Researcher: The target is a MazG-like family protein from Paenibacillaceae: MPKEMDVVKRAKVIEWLKTEVLDQVSRLFKAMWEGSTVRIGDCLASLVMSSYILGRRLGVSYRELDDLLIDKLRKHRKEGHQLEDWYQDISALEEHMRKR

The starting design is an 84-residue minibinder: SVENADPEFEAIDREPDLAKAVDLAARLLASGLKSHFDAMMRDIRAGRMTPATFERHRRLLINFLDRFRRHLARVRRALEREIQ

The two are predicted to dock like this:
């Protein structure tokens, strides 16, 4: 019974985290129309935070997500990506992650 | 569409299964955003994107997102009560 209740609680927390993501996406699109760089940054930071925490609740550790992100950037830079072709954004983000 | 979402919002409000309510909300947001971008592209391609048309699209999306956030907040609070 205690383990079963913990599973139910974890499932509800995951649903709550989904609503957090949906709320921040909604806020982001509104902030983009309003041109508020401060609010855009706040929403993006919240989405990054929620991605890590949701990942953790679903079995992806913080370290594993970092490694996956770095691997994704390296793969896209090597194989090609529209954002790299347009703005070199893949390379810029990879360099940023390396300096951290 | 962002103009005619009353049935979808009512479905979220009426859904007693909170996980299903979250799923309905996710689908509504995705369809609303897609409808908005598709409508803007239609006006751009047709040469109808004037300042007035741009402002109408802006107002419709903002109104939809404000409403969506209110309905989502009710689902979030219900989840918080069940977690506690």
């Amino acid at each position: 019974m205690p383990k079963e209740m913990d599973v139910v609680k974890r499932a509800k927390v995951i649903e709550w985290l989904k609503t957090e993501v949906l709320d921040q996406v909604s806020r982001l699109f509104k902030a983009m129309w309003e041109g508020s760089t401060v609010r855009i940054g706040d929403c993006l930071a919240s989405l990054v935070m929620s991605s890590y925490i949701l990942g953790r609740r679903l079995g992806v550790s913080y370290r594993e997500l970092d490694d996956l992100l770095i691997d994704k950037l390296r793969k896209h830079r090597k194989e090609g990506h529209q954002l790299e072709d347009w703005y070199q954004d893949i390379s810029a983000l990879e360099e940023h992650m390396r300096k951290r | 569409s962002v103009e005619n979402a009353d049935p979808e919002f009512e479905a979220i409000d009426r859904e007693p299964d909170l996980a299903k309510a979250v799923d309905l909300a996710a689908r509504l947001l995705a369809s609303g955003l897609k409808s908005h971008f598709d409508a803007m592209m239609r006006d751009i391609r047709a040469g109808r994107m004037t300042p007035a048309t741009f402002e109408r699209h802006r107002r419709l999306l903002i109104n939809f997102l404000d409403r969506f956030r209110r309905h989502l907040a009710r689902v979030r609070r219900a989840l918080e009560r069940e977690i506690q």

Where do they meet?

Modeller: Binder helices 2 and 3 lie along a helical stretch of the target from K9 to E34. There the target offers hydrophobic W16, L22, V25, F29 and W33, interspersed with charged residues such as E15, E20, D23, R27 and K30. All the structures and effects we discuss are computed, and none has been confirmed by experiment.

Researcher: What does R69E do on helix 3?

Modeller: It is predicted to improve binding. The arginine forms a salt bridge with target D23 but sits near the positive R27. Glutamate instead pairs with target K30 and hydrogen-bonds to S26, which apparently outweighs having the negative D23 nearby. R69E enters the parent sequence, the best design so far, on which each new variant is built.

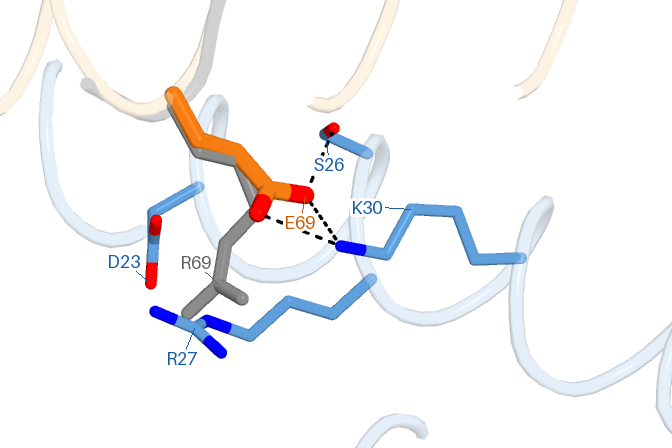
R69E, with the old side chain in gray, the new one in orange, and target D23, S26, R27 and K30 in blue. Only one of the repeated predictions is pictured each time, with dashes for its possible hydrogen bonds; the text goes by what most predictions agree on, which may be fewer bonds.

Researcher: And P7A, on helix 1?

Modeller: Predicted binding is about the same. Neither proline nor alanine makes a lasting contact with the target, and the parent sequence keeps P7.

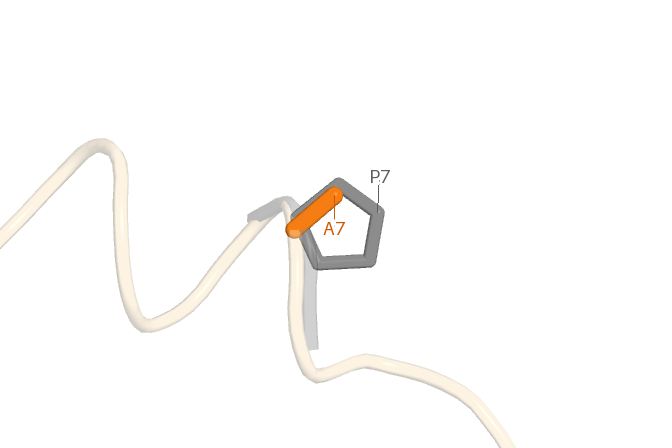
P7A, with no target residue near enough to show.

Researcher: What about E55A, on helix 3?

Modeller: No real change in binding is expected. Although this helix meets the target, position 55 does not engage it with either side chain. The mutation is not kept.

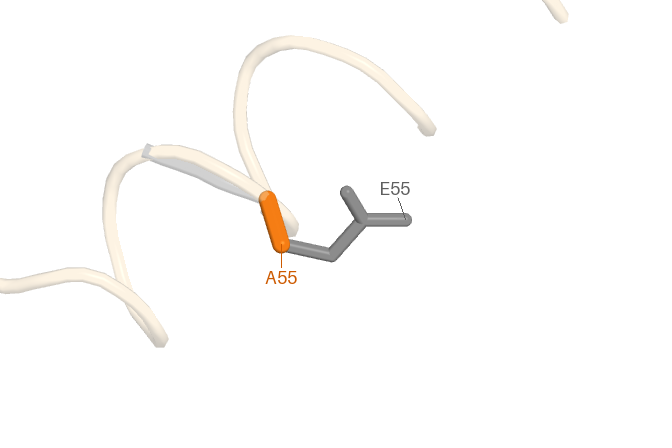
E55A, with no target residue within drawing range.

Researcher: How does H36N on helix 2 fare with L61A on helix 3?

Modeller: This variant is expected to be a stronger binder. Histidine only grazes target W33 and asparagine makes no lasting contact, while alanine still rests against W33 as leucine does. Binder R58 gains a hydrogen bond to that tryptophan's backbone, and binder L65 picks up target F29. Smaller side chains may let the helices settle closer, though neither mutation can be credited alone. Both are carried forward.

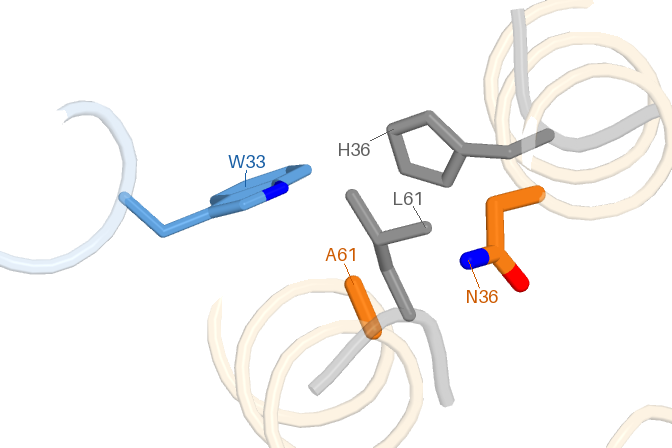
L61A and H36N beside target W33.

Researcher: What comes of A26M on helix 2 with R76H on helix 3?

Modeller: Modelled binding stays about level. Methionine touches target L22, as alanine does. Histidine gives up arginine's salt bridge to target D23 but hydrogen-bonds to W16 as well as T19, which may compensate. Neither is adopted.

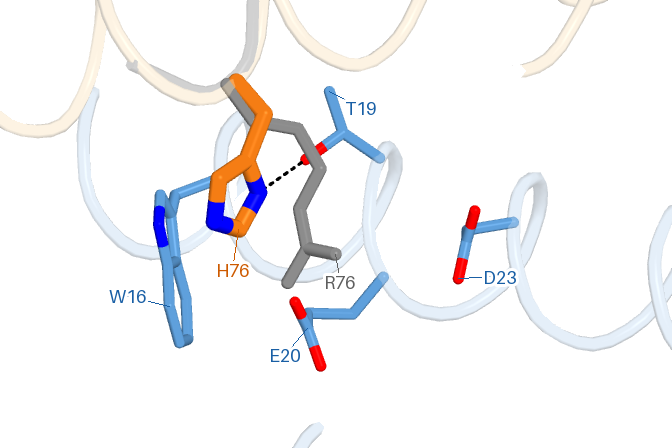
R76H among target W16, T19, E20 and D23.

Researcher: And A61P with E80M, both on helix 3?

Modeller: The pair is predicted to impair binding severely. Proline still meets target W33, but binder M40 and F54 lose that contact. Methionine lies against target W16 without glutamate's hydrogen bond. Proline may distort the helix, though its effect cannot be separated from the lost bond. The parent sequence stands.

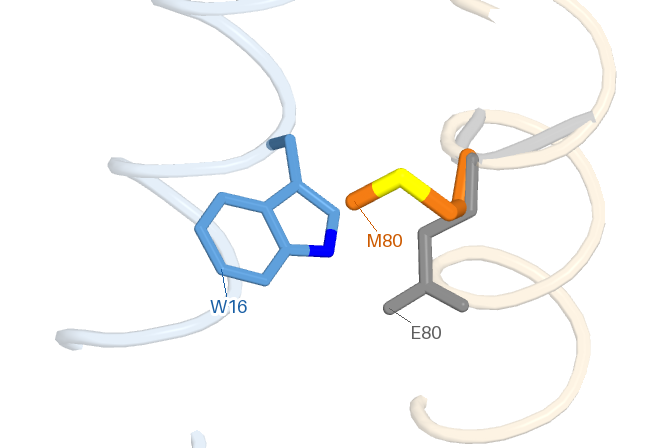
E80M next to target W16.

Researcher: What do R58K and D66N do on the same helix?

Modeller: Together they are predicted to improve binding. Lysine stays against target W33 but lacks arginine's hydrogen bond to its backbone, and asparagine turns a salt bridge with target K30 into a hydrogen bond. These contacts do not explain the gain. Both mutations join the parent sequence.

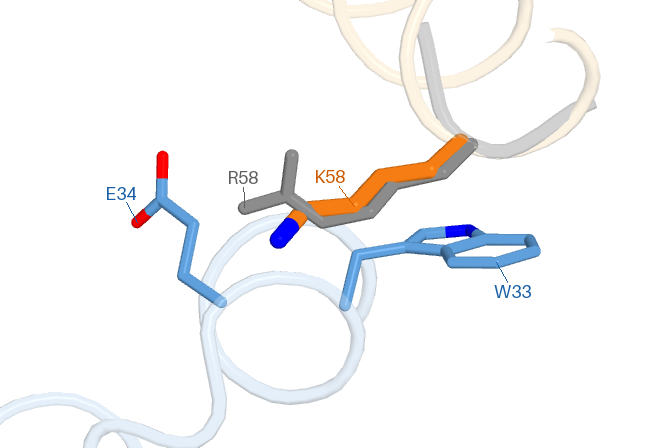
R58K with target W33 and E34.

Researcher: Suppose R27A, on binder helix 2, is combined with E55A?

Modeller: Binding is expected to be much the same. Neither position holds a contact with the target before or after, so these charges appear to matter little to the interface. The variant is set aside.

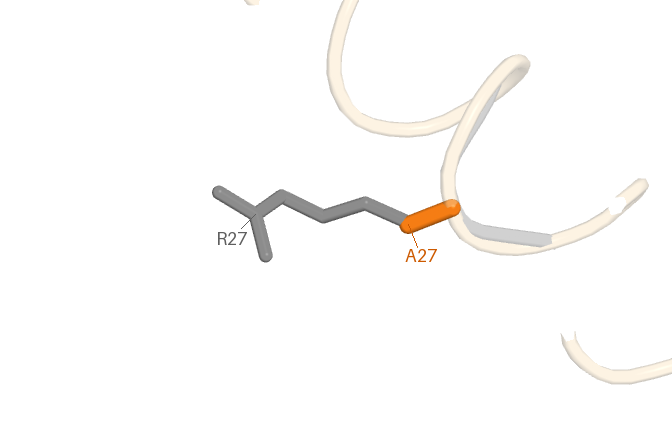
Binder mutation R27A, with no target residue close enough to draw.

Researcher: How about L33A on helix 2 with L72N on helix 3?

Modeller: Computed binding hardly moves. Alanine still reaches target F29. Asparagine loses leucine's contacts with target L22 and D23 but hydrogen-bonds to the T19 backbone, while binder R76 loses its own bond to T19. Gains and losses may cancel, and both leucines stay.

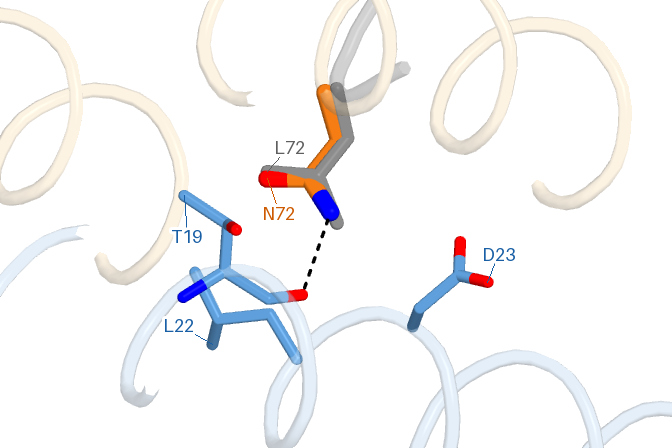
L72N near target T19, L22 and D23.

Researcher: What happens with A26G and L29E, both on helix 2?

Modeller: The prediction is for similar binding. Glycine keeps only a trace of alanine's contact with target L22. Glutamate retains leucine's contact with target V25, adds L22 and hydrogen-bonds to the S26 backbone, perhaps making up the difference. Neither is retained.

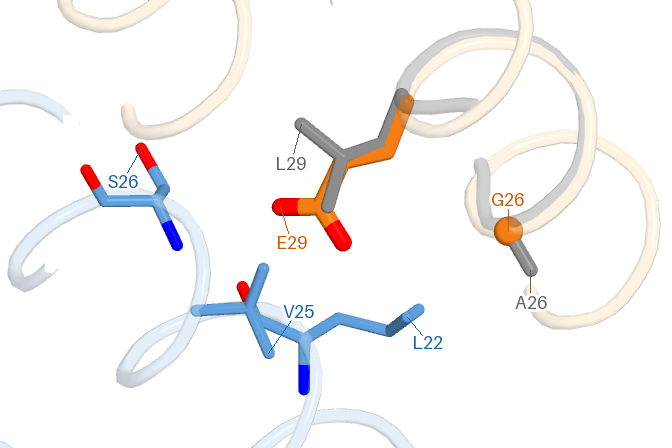
L29E and A26G facing target L22, V25 and S26.

Researcher: And A19G with L29F, on that helix too?

Modeller: This variant is expected to be a weaker binder. Glycine nearly loses alanine's contact with target E15, while phenylalanine spreads from target V25 to target S26 and F29. Lost packing, glycine's flexibility or crowding by the ring could each be responsible. Both are dropped.

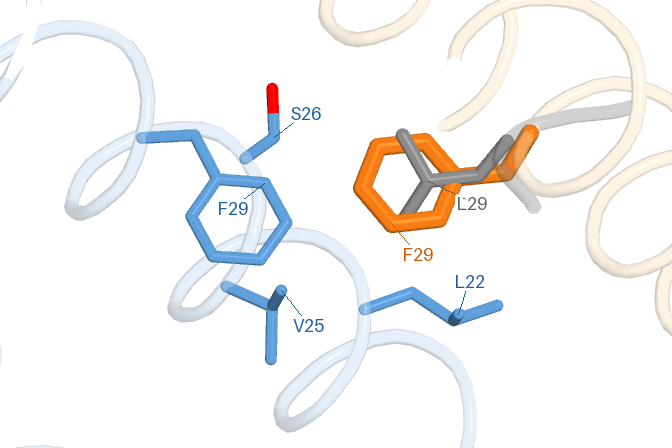
Binder mutation L29F against target L22, V25, S26 and F29.

Researcher: What does A19Y do alone?

Modeller: It is predicted to impair binding greatly. Tyrosine keeps the contact with target E15 and extends to A11, but touching more residues need not mean fitting better. The ring is probably too bulky where the helices approach each other. Alanine remains.

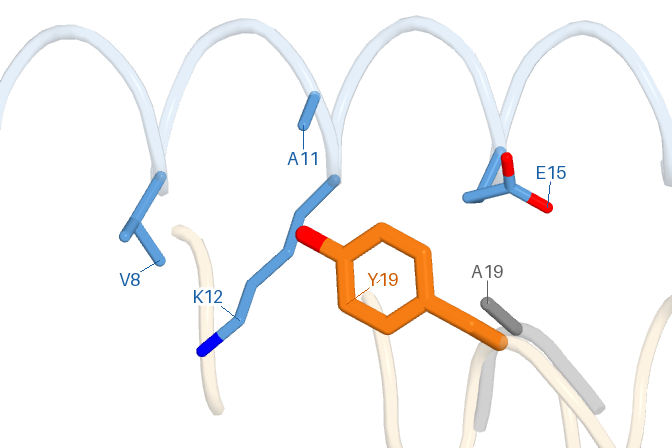
A19Y with target V8, A11, K12 and E15.

Researcher: And A19P together with A26G?

Modeller: Expected binding is essentially unchanged. Proline sits against target E15 as alanine does, and glycine again just brushes target L22. Proline may be tolerated because it is compact and lies near the start of helix 2, where it disrupts less. The parent sequence is unaltered.

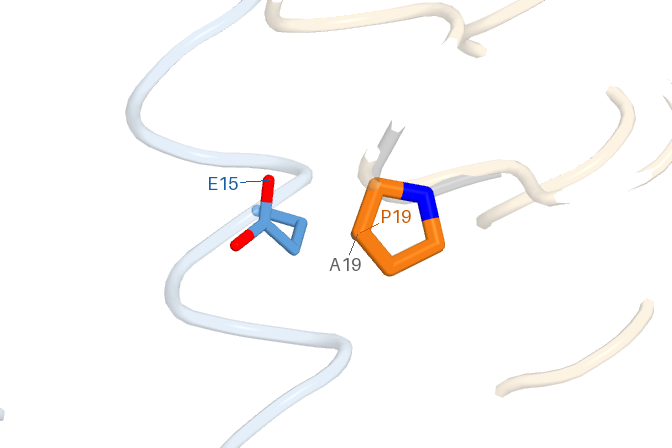
A19P beside target E15.

Researcher: What about L29I on helix 2 with K58D on helix 3?

Modeller: A far weaker binder is expected. In the parent sequence, leucine meets target V25 and lysine meets target W33. The variant cannot be placed reliably on the target, so there are no new contacts to explain the loss or assign it to either mutation. It is discarded.

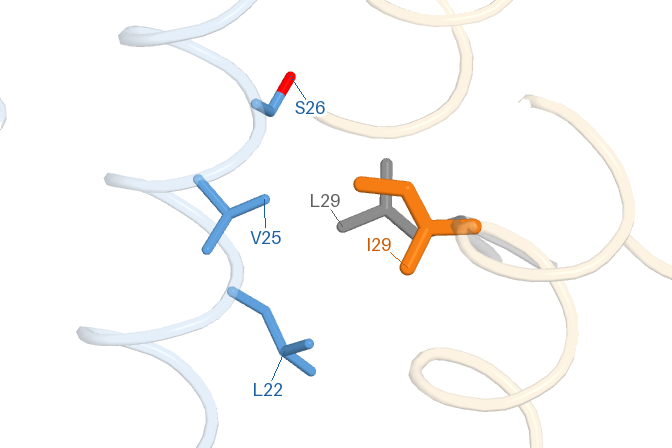
L29I with target L22, V25 and S26.

Researcher: How does V22A fare on helix 2?

Modeller: It is predicted to impair binding sharply. Valine nestles against target K18 and T19, whereas alanine only skims E15, T19 and L22. Binder F68 also loses its contact with target L22, suggesting that valine fills a space that supports neighbouring packing. Valine is kept.

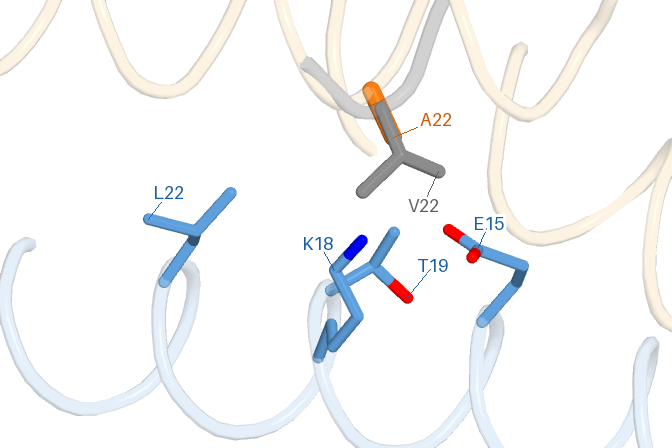
V22A among target E15, K18, T19 and L22.

Researcher: And A26K, a turn further along?

Modeller: That variant is expected to be a weaker binder. Lysine touches target L22 just as alanine does. Since the similarly long methionine is tolerated alongside R76H, the likely cost is a positive charge beside a hydrophobic residue. The mutation is left out.

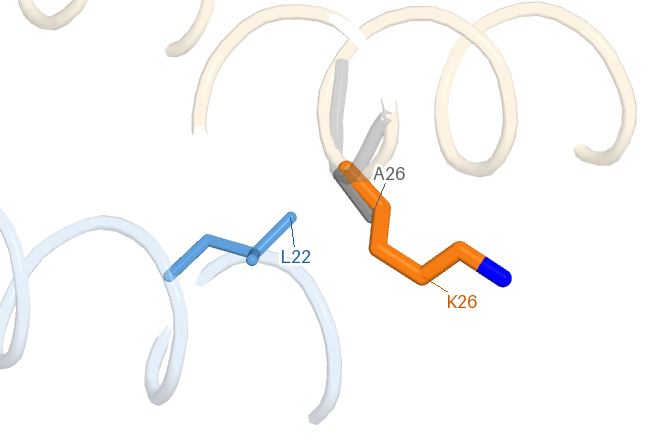
A26K next to target L22.

Researcher: What does F54Y do on helix 3?

Modeller: It leaves predicted binding about where it is. Either aromatic ring lies against target W33, and the added hydroxyl shows no new interaction. The parent sequence keeps phenylalanine.

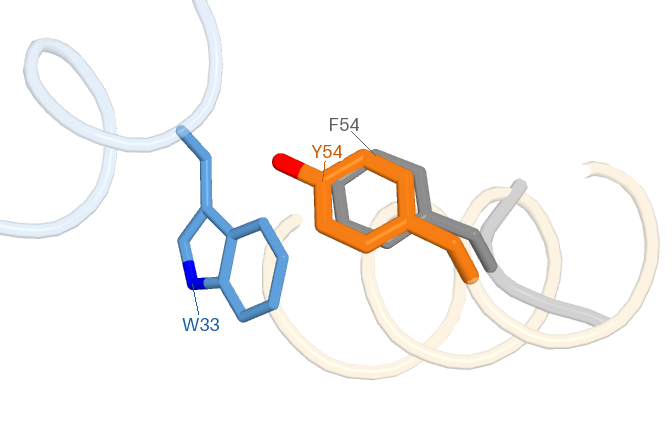
F54Y alongside target W33.

Researcher: What if L72N is paired with E80L on that helix?

Modeller: Little difference in binding is predicted. Asparagine again trades contacts with target L22 and D23 for a bond to the T19 backbone. Leucine at 80 loses glutamate's hold on target W16, but binder I83 now reaches that ring, possibly compensating. Neither is taken up.

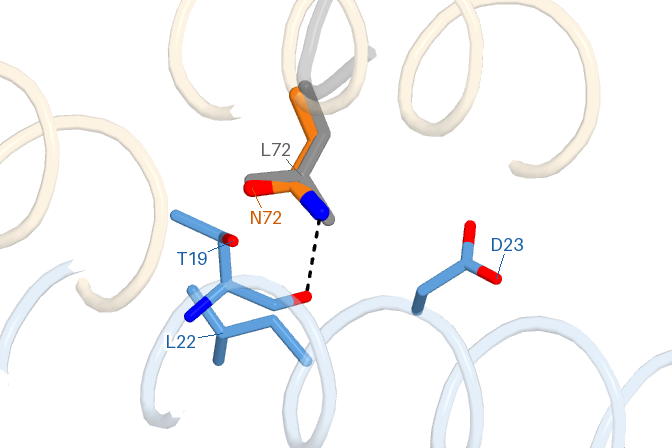
L72N with target T19, L22 and D23.

Researcher: And A19L on helix 2 with R76W on helix 3?

Modeller: This is expected to be a much weaker binder. Leucine still touches target E15. Tryptophan hydrogen-bonds to target E20 but forfeits arginine's salt bridges to E20 and D23 and its bond to T19, and binder E80 loses target W16. Bulk at binder position 19 and lost charge pairing may both contribute. The variant is not kept.

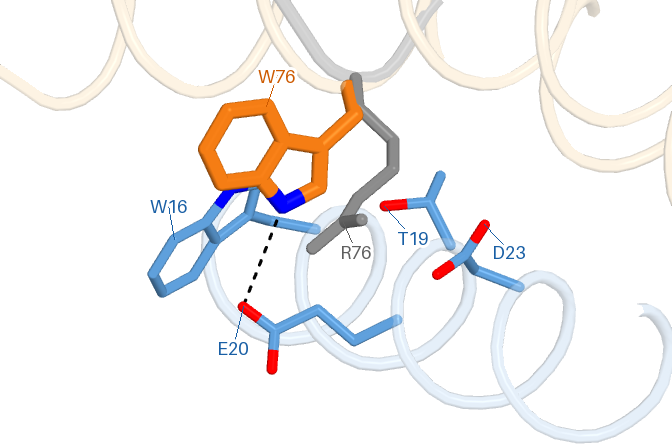
R76W among target W16, T19, E20 and D23.

Researcher: Which design comes out best overall?

Modeller: The one carrying H36N, R58K, L61A, D66N and R69E. It is expected to be a far stronger binder than the starting design, and its interface is predicted with confidence: SVENADPEFEAIDREPDLAKAVDLAARLLASGLKSNFDAMMRDIRAGRMTPATFERHKRLAINFLNRFERHLARVRRALEREIQ

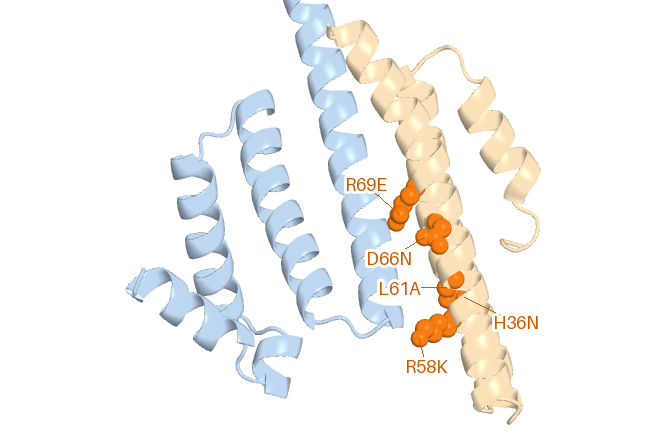
The whole final complex, with the target pale blue, the binder pale orange and side chains that differ from the start as orange spheres.

Researcher: So what does this target want from a binder?

Modeller: The predictions favor a closely fitted, largely hydrophobic face. On helix 2, that means a compact residue at 19 against target E15, valine at 22 against target K18 and T19, and an uncharged residue at 26 by target L22. Target W33 is suited by binder M40, an aromatic ring at 54, K58 and a small A61, although the last two are favored only as parts of paired mutations.

Along helix 3, binder L65 and F68 continue the packing, while E69 and N66 give target K30 an acidic and a neutral polar partner. Binder R76 pairs with target E20 and D23, though histidine appears tolerable there.

The predictions argue against bulk at binder position 19, shrinking 22 and lysine at 26. With less certainty, because each comes paired with another mutation, they also discourage proline at 61, aspartate at 58, tryptophan at 76, and phenylalanine or isoleucine at 29.